The target is NrdH-redoxin, a bacterial protein.

Target sequence: MPKKVVVYSTPTCPHCVTVKKYLQDKGISYTDLDVAQDQDAREEMMEKTGRMAVPVVMVDENVIVGFDKAKLDQLLS

Starting nanobody, numbered sequentially along the chain: QVQLVESGGGLVQPGGSLRLSCAASRSDSSSYRMGWYRQAPGKERESVASHFSRGSIFYADSVKGRFTISRDNAKNTVYLQMNSLKPEDTAVYYCTTRKMGYGDKSWGQGTQVTVSS

Predicted complex (target, then binder):
């Protein structure tokens, strides 16, 4: 069963581009929520993490602030 | 599936008040977020107020200080108290729910609010 992957991002954020490229290169489907344009997504991110730092990656119930390749490799293996 | 039922809309004079209610089905009482959007004629829908299950509240700048959102978890109901109403608040008001990490919202059918002298 594929895991549910969500990325909270902005279009211009370099680390956001990096994490999306990582997921795309691995062939992993993800939901991309643009917190610059989607106020609901921005509020969700603040509620979940307490900060306005992008990217935020959720893998099922796991929340990763920033691009943590080692943890993503572990969760997506 | 979440079912949303709005009530409390109507016609009111400028400066008046209305209280909207939205009852959600019990099957999604853990909805992460409930809120209100509105759509005026010829305009796009806009967010008005949001209430998260953990208690955080957000308002659009145009309604801050005049509108208050509240939530009764026992009844799975969210309310919007609208005070100091202006003709610019005239719109169809929609109740919404959304789960964390999903792009799609569940929508009610809307209730009309008309502010007119």
């Amino acid at each position: 069963m594929p895991k549910k992957v969500v990325v909270y991002s902005t279009p211009t954020c370099p680390h956001c581009v990096t994490v999306k490229k990582y997921l795309q290169d691995k062939g992993i489907s993800y939901t991309d929520l643009d917190v610059a344009q989607d106020q609901d997504a921005r509020e969700e991110m603040m509620e979940k993490t307490g900060r306005m730092a992008v990217p935020v990656v959720m893998v099922d119930e796991n929340v990763i602030v920033g691009f943590d390749k080692a943890k993503l490799d572990q969760l997506l293996s | 599936q979440v079912q949303l039922v709005e009530s409390g809309g109507g016609l009111v004079q400028p400066g008046g008040s209305l209280r909207l209610s939205c009852a959600a089905s019990r099957s999604d009482s853990s909805s992460y977020r409930m809120g209100w959007y509105r759509q005026a004629p010829g305009k796009e829908r806009e967010s008005v107020a949001s209430h998260f299950s953990r208690g955080s509240i957000f308002y659009a700048d145009s309604v801050k200080g005049r509108f208050t959102i509240s939530r009764d978890n026992a009844k799975n109901t969210v309310y919007l108290q609208m005070n100091s109403l202006k003709p610019e608040d005239t719109a169809v008001y929609y109740c919404t729910t959304r789960k964390m990490g999903y792009g799609d919202k569940s929508w009610g059918q809307g209730t009309q609010v008309t502010v007119s002298s």

All structures and binding outcomes described here are computed predictions, not measurements.

## Mutant 1: K105R

The swap K105R, in the binder's CDR3, is expected to hurt. K105 forms a salt bridge with the target's D40, and with arginine the model finds no reliable binding pose. The positive charge is kept, so the shape of the side chain probably matters too. The starting design remains the parent sequence, the best so far and the base for the next mutant.

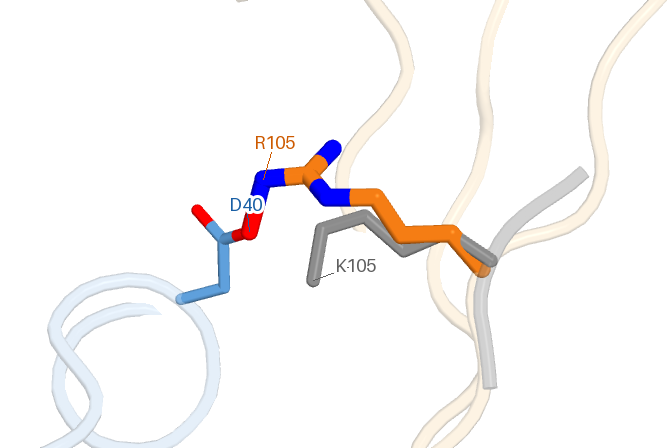
K105R beside the target's D40, with the old side chain in gray, the new one in orange and target residues in blue. Each close-up shows one of several predicted models, with close polar atoms joined by dashes; the text counts only contacts that most of the models share.

## Mutant 2: Y102I

Y102I, also in CDR3, scores below the parent sequence. The tyrosine rests against K4 in a target loop, whereas the isoleucine mutant has no dependable placement. A flat ring can lie along a lysine's carbon chain, and a branched side chain may fit poorly in its place.

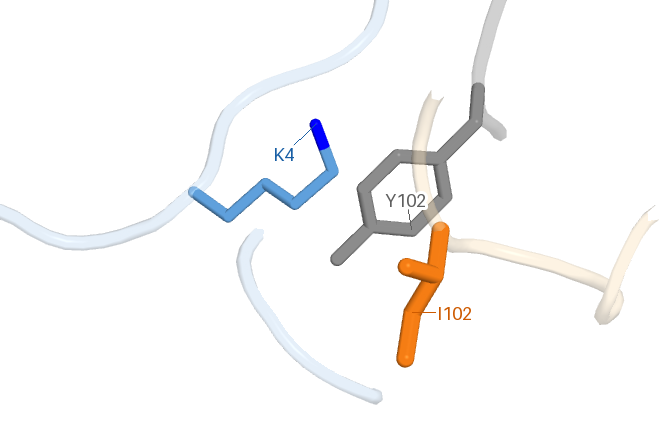
Y102I, overlaid on the parent's pose, with the target's K4.

## Mutant 3: F52S

F52S in CDR2 scores level with the parent sequence and is not kept. The phenylalanine covers E43, E44 and E47 on a target helix, while serine makes a hydrogen bond to E47.

Its neighbors adjust. The binder's R33 trades its salt bridges to target D40 and E43 for one to E47, binder S50 loses its hydrogen bond to E43, and binder F58 gains contact with target Q39. The gains and losses appear to cancel.

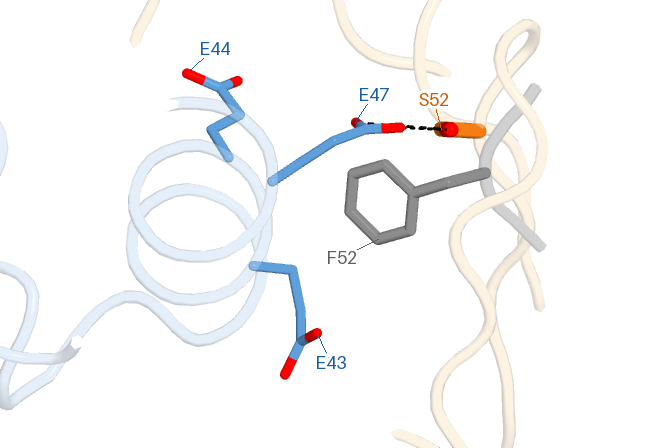
F52S with the target's E43, E44 and E47.

## Mutant 4: R54Y

The CDR2 swap R54Y is expected to hurt. R54 sits close to the target's K48, a pairing of like charges, yet tyrosine leaves the complex without a convincing pose. The contacts do not explain this, although losing a positive charge near an acidic helix may cost more than the local repulsion does.

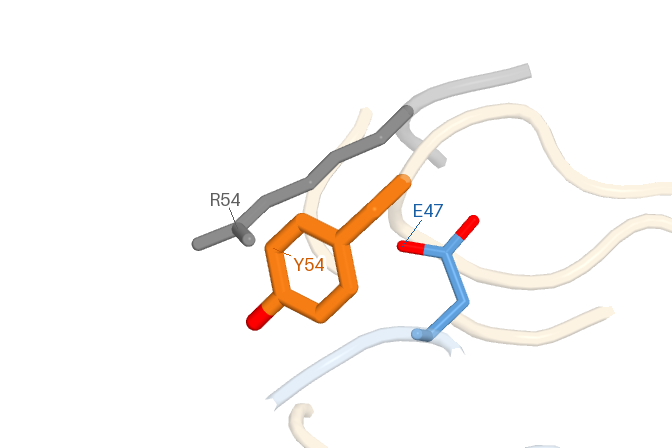
R54Y, overlaid on the parent's pose, with the target's E47.

## Mutant 5: S50F

With S50F in CDR2, the design scores below the parent sequence. The small serine donates a hydrogen bond to the target's E43, and the mutant cannot be placed with confidence. Phenylalanine has no donor in its side chain and probably crowds the site.

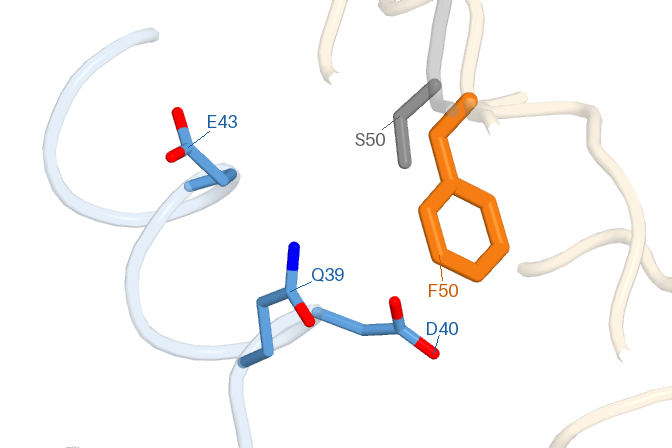
S50F with the target's Q39, D40 and E43.

## Mutant 6: Y102W

Y102W is expected to hurt. Tryptophan keeps an aromatic ring where the tyrosine meets target K4, but no trustworthy pose results. Taken with the isoleucine mutant, this suggests that a large, more hydrophobic side chain is a poor substitute in this CDR3.

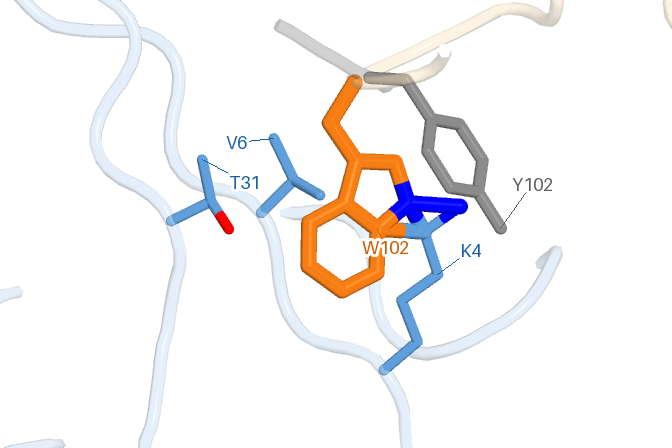
Y102W with the target's K4, V6 and T31.

## Mutant 7: R98Y

R98Y in CDR3 scores below the parent sequence. R98 lies against the target's D40 and forms salt bridges with D38, D40 and E44. With tyrosine, the binding mode becomes uncertain. Arginine spreads its positive charge over a broad tip that suits a cluster of carboxylates, a role that a neutral ring is unlikely to fill.

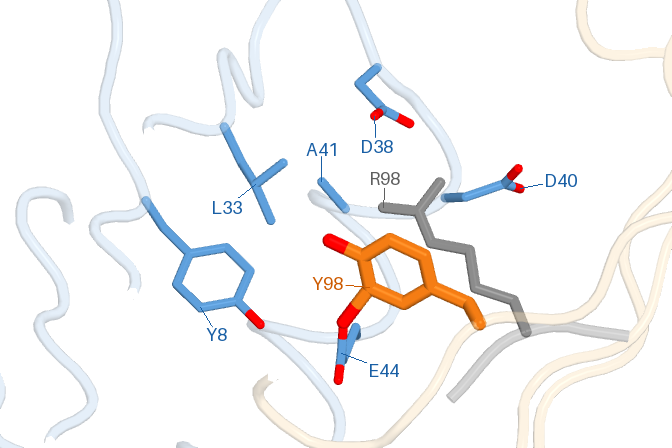
R98Y with target residues including D38, D40 and E44.

## Mutant 8: F52D

The swap F52D is expected to hurt. It puts a carboxylate where the phenylalanine lies on the target's E43, E44 and E47, and no firm pose emerges. Neutral serine is tolerated here, so charge repulsion is a likelier cause than the loss of the ring.

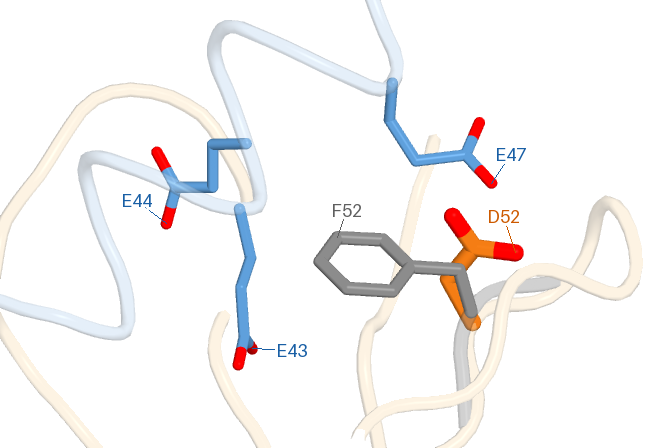
F52D, overlaid on the parent's pose, with the target's E43, E44 and E47.

## Mutant 9: S50N

S50N scores below the parent sequence. Asparagine could in principle replace the serine's hydrogen bond to target E43, but the model cannot settle on a pose. Both asparagine and phenylalanine are larger than serine, which suggests that space is limited here.

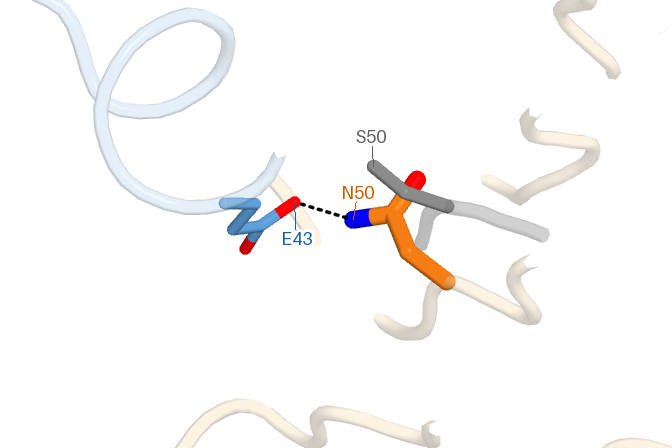
S50N with the target's E43.

## Mutant 10: G55V

Changing CDR2 by G55V is expected to hurt. The glycine has no lasting contact with the target, yet the valine mutant lacks a credible pose. The cause may lie within the binder, since glycine allows backbone angles that a branched residue resists.

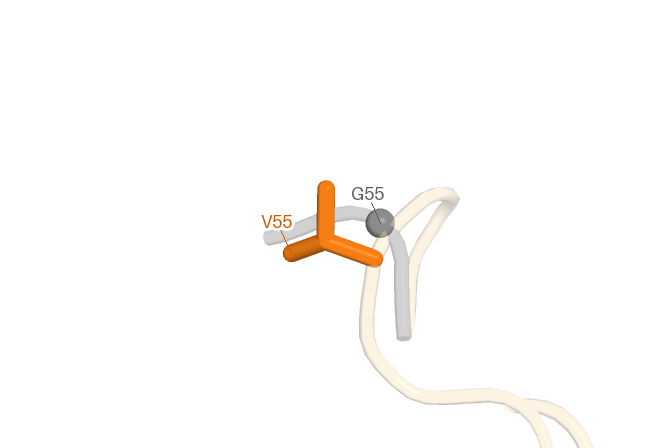
G55V, with no target residue close enough to be drawn.

## Mutant 11: S56Y

S56Y, next along CDR2, scores below the parent sequence. The serine touches the target's E47 and hydrogen bonds to it, while the tyrosine mutant's position on the target is unclear. Tyrosine also carries a hydroxyl, but probably holds it too far from the backbone to make the same bond.

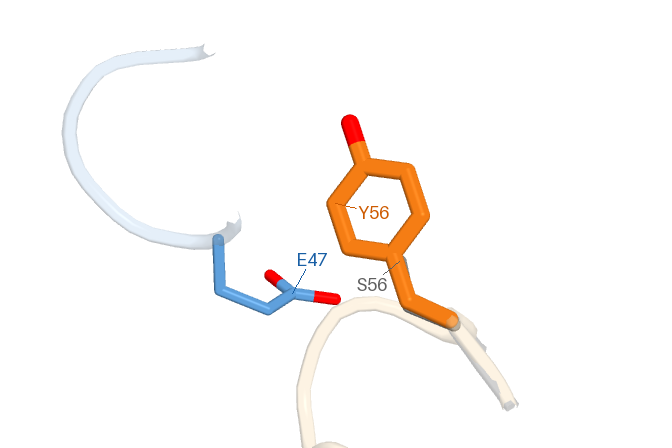
S56Y, overlaid on the parent's pose, with the target's E47.

## Mutant 12: R33F

In CDR1, R33F is expected to hurt. R33 packs against the target's D40 and pairs its charge with D40 and E43. Phenylalanine yields no reliable complex, plausibly because it offers these acids neither a positive charge nor a side-chain hydrogen bond.

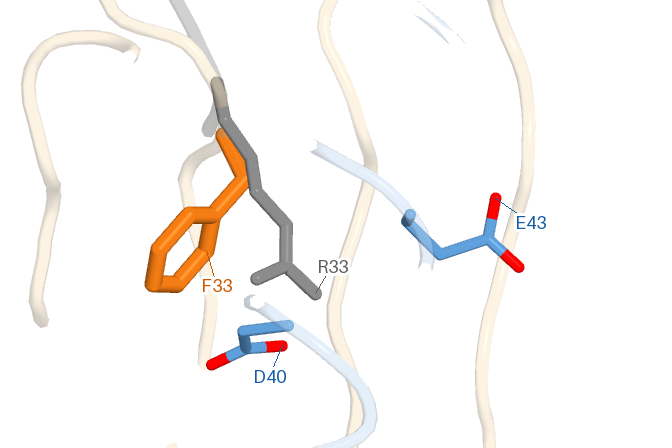
R33F with the target's D40 and E43.

## Mutant 13: G101D

The CDR3 mutant G101D scores below the parent sequence. The glycine's backbone hydrogen bonds to the target's E44, and with aspartate the pose is in doubt. Such a close approach probably leaves little room for a side chain, especially one with the same charge as the glutamate.

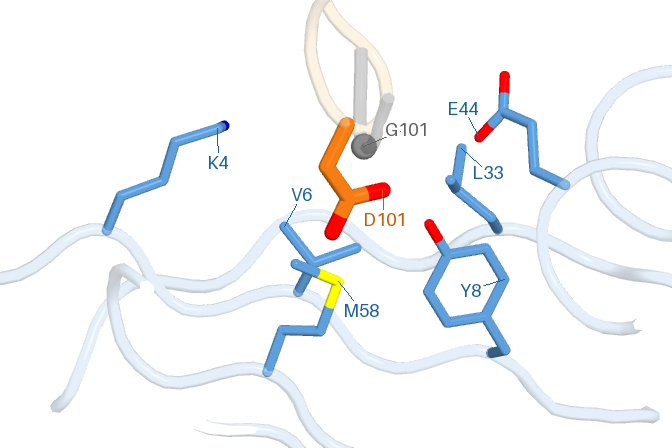
G101D, overlaid on the parent's pose, with target residues including Y8, E44 and M58.

## Mutant 14: G55N

G55N is expected to hurt. There is no stable target contact to lose here, but the mutant again gives no secure pose. Asparagine often replaces glycine in turns, so this result, along with that for valine, hints that CDR2 needs the particular freedom of glycine.

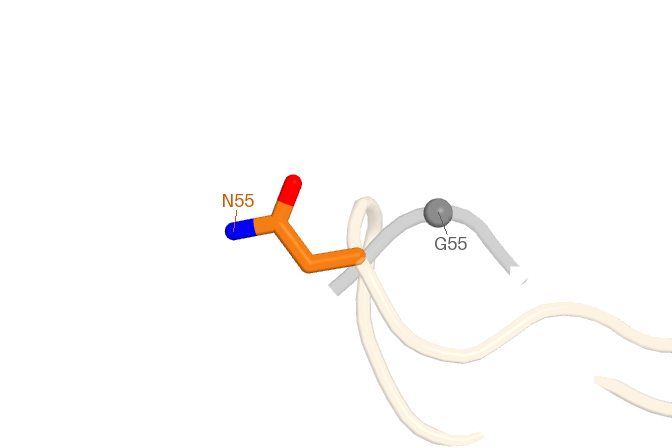
G55N, with no target residue near enough to be shown.

## Mutant 15: M100W

M100W in CDR3 scores above the parent sequence. The methionine lies against the target's E44, K48 and M58. Tryptophan keeps those contacts, extends to K4 and D60, and hydrogen bonds to Y8, while its backbone bonds to K4. The broad indole seems to suit this spot between helix and strands, where it can cover a methionine and the carbon chains of charged residues while offering a polar NH.

Nearby, binder Y32 gains contact with target K48, and the backbone of binder G101 bonds to target T31. Binder Y102 loses its packing on K4. This mutant becomes the parent sequence.

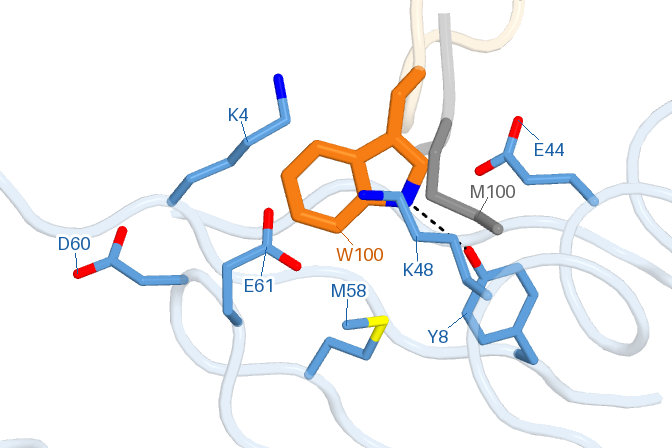
M100W with target residues including K4, Y8, E44, K48, M58 and D60.

## Mutant 16: F58Y

F58Y in CDR2 is expected to hurt a great deal. In the current parent, F58 rests on the target's E43 and M46, and adding just a hydroxyl leaves no believable pose. The hydroxyl may clash or be buried without a partner, though the contacts do not show why the cost is so large.

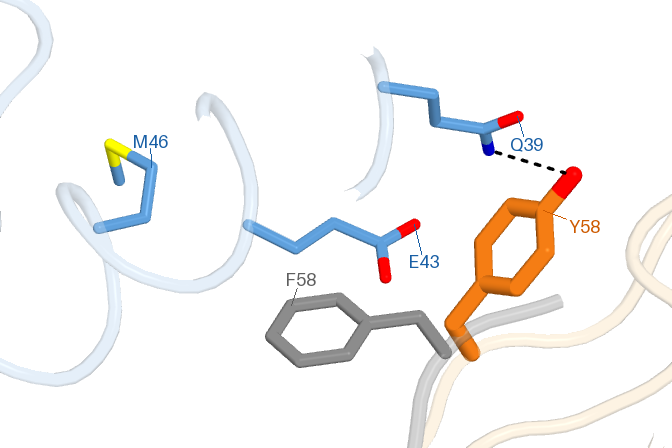
F58Y with the target's Q39, E43 and M46.

## Mutant 17: G103K

With G103K in CDR3, the design scores above the parent sequence. The glycine only grazes the target's T31, L33 and D38, whereas lysine packs against L33 on a strand. Its carbon chain supplies nonpolar surface, and its charge may suit the acidic surroundings, although no salt bridge appears. The parent sequence now carries M100W+G103K.

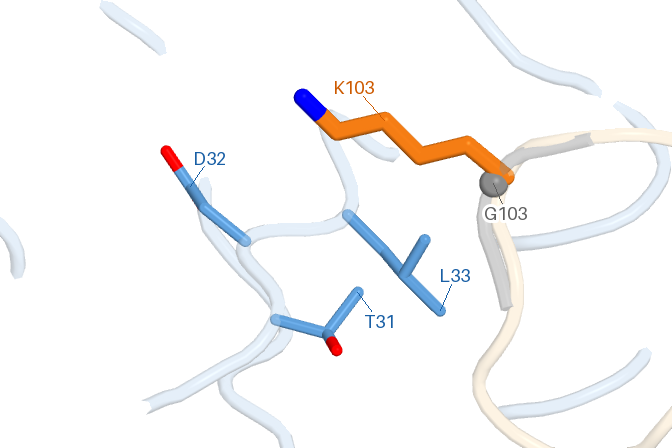
G103K with the target's T31, D32 and L33.

## Mutant 18: R33H

R33H scores far below the parent sequence. The arginine's packing and salt bridge with target D40 give way to a histidine that touches and hydrogen bonds to E44. Binder Y32 loses its contacts with target E44 and E47, while binder F52 now meets D40 and binder R54 meets E47.

These new contacts apparently do not make up for the lost ones. Histidine is mostly uncharged at neutral pH, so together with phenylalanine it points to a need for a long, positive side chain here.

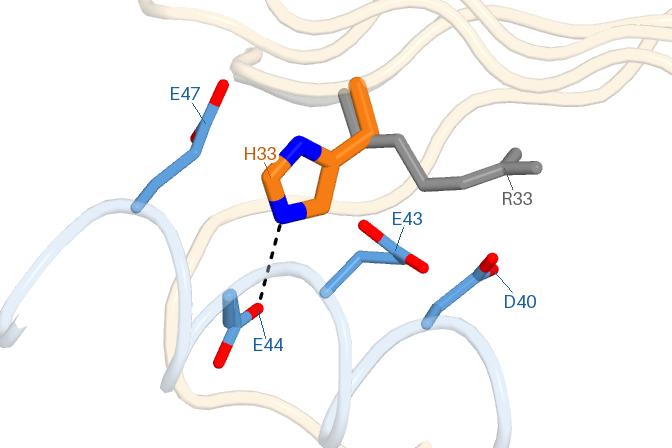
R33H with the target's D40, E43, E44 and E47.

## Mutant 19: Y102S

The swap Y102S is expected to help. In this parent the tyrosine only brushes the target's K4 and L33, and serine only brushes L33, so no new contact explains the gain. With binder W100 now covering K4, the ring may be dispensable, and a small polar residue may let the loop settle more easily. Isoleucine and tryptophan are bulkier and were tried while Y102 still packed on K4. The swap is kept.

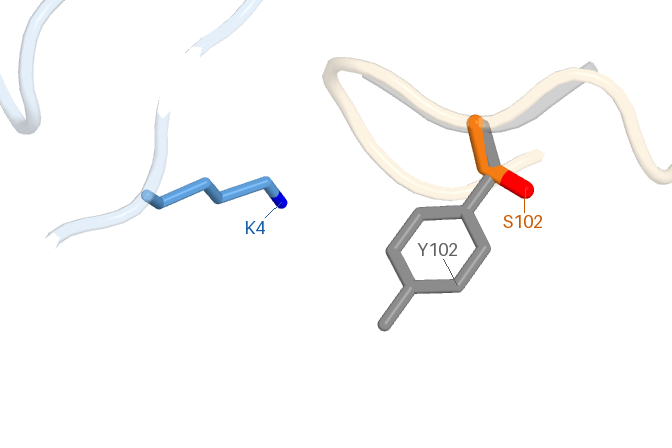
Y102S with the target's K4.

## What the target asks of a binder

The best design carries M100W+Y102S+G103K, all in CDR3. It scores far above the starting nanobody, and its interface is predicted with confidence.

Final sequence: QVQLVESGGGLVQPGGSLRLSCAASRSDSSSYRMGWYRQAPGKERESVASHFSRGSIFYADSVKGRFTISRDNAKNTVYLQMNSLKPEDTAVYYCTTRKWGSKDKSWGQGTQVTVSS

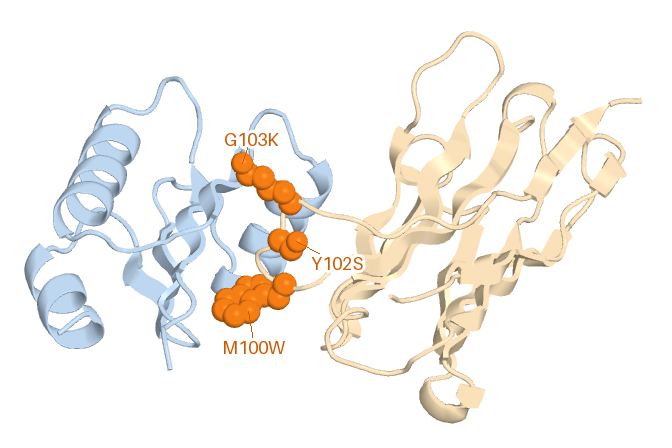
The final complex, with the target in pale blue, the binder in pale orange and the side chains that differ from the start as orange spheres.

The predictions favor positive charges and hydrogen bond donors facing the target's acidic helix. Target D40 is the focus, forming salt bridges with the binder's R33, R98 and K105 and a hydrogen bond with framework Y37. R33 also reaches target E43, and R98 reaches D38. Binder R54 pairs with target E47 in the final model.

Along the same helix, they favor keeping the binder's aromatic Y32 over E44, E47 and K48, and phenylalanine at binder position 58 against E43. Position 52 accepts phenylalanine or serine. Small residues do best among those tried elsewhere, with serine at binder positions 50 and 56 and glycine at 55 and 101.

The predicted gains come where CDR3 reaches the target's strands. Binder position 100 favors tryptophan, spanning target K4, Y8, E44, K48, M58 and D60. With that in place, position 103 favors lysine, which rests on target T31 in the final model, and position 102 then favors serine.

The predictions argue against acidic side chains at binder positions 52 and 101, neutral rings in place of the interface arginines, and extra bulk at 50, 55 and 56. Even conservative swaps call for caution, since K105R is expected to weaken binding and F58Y to weaken it greatly.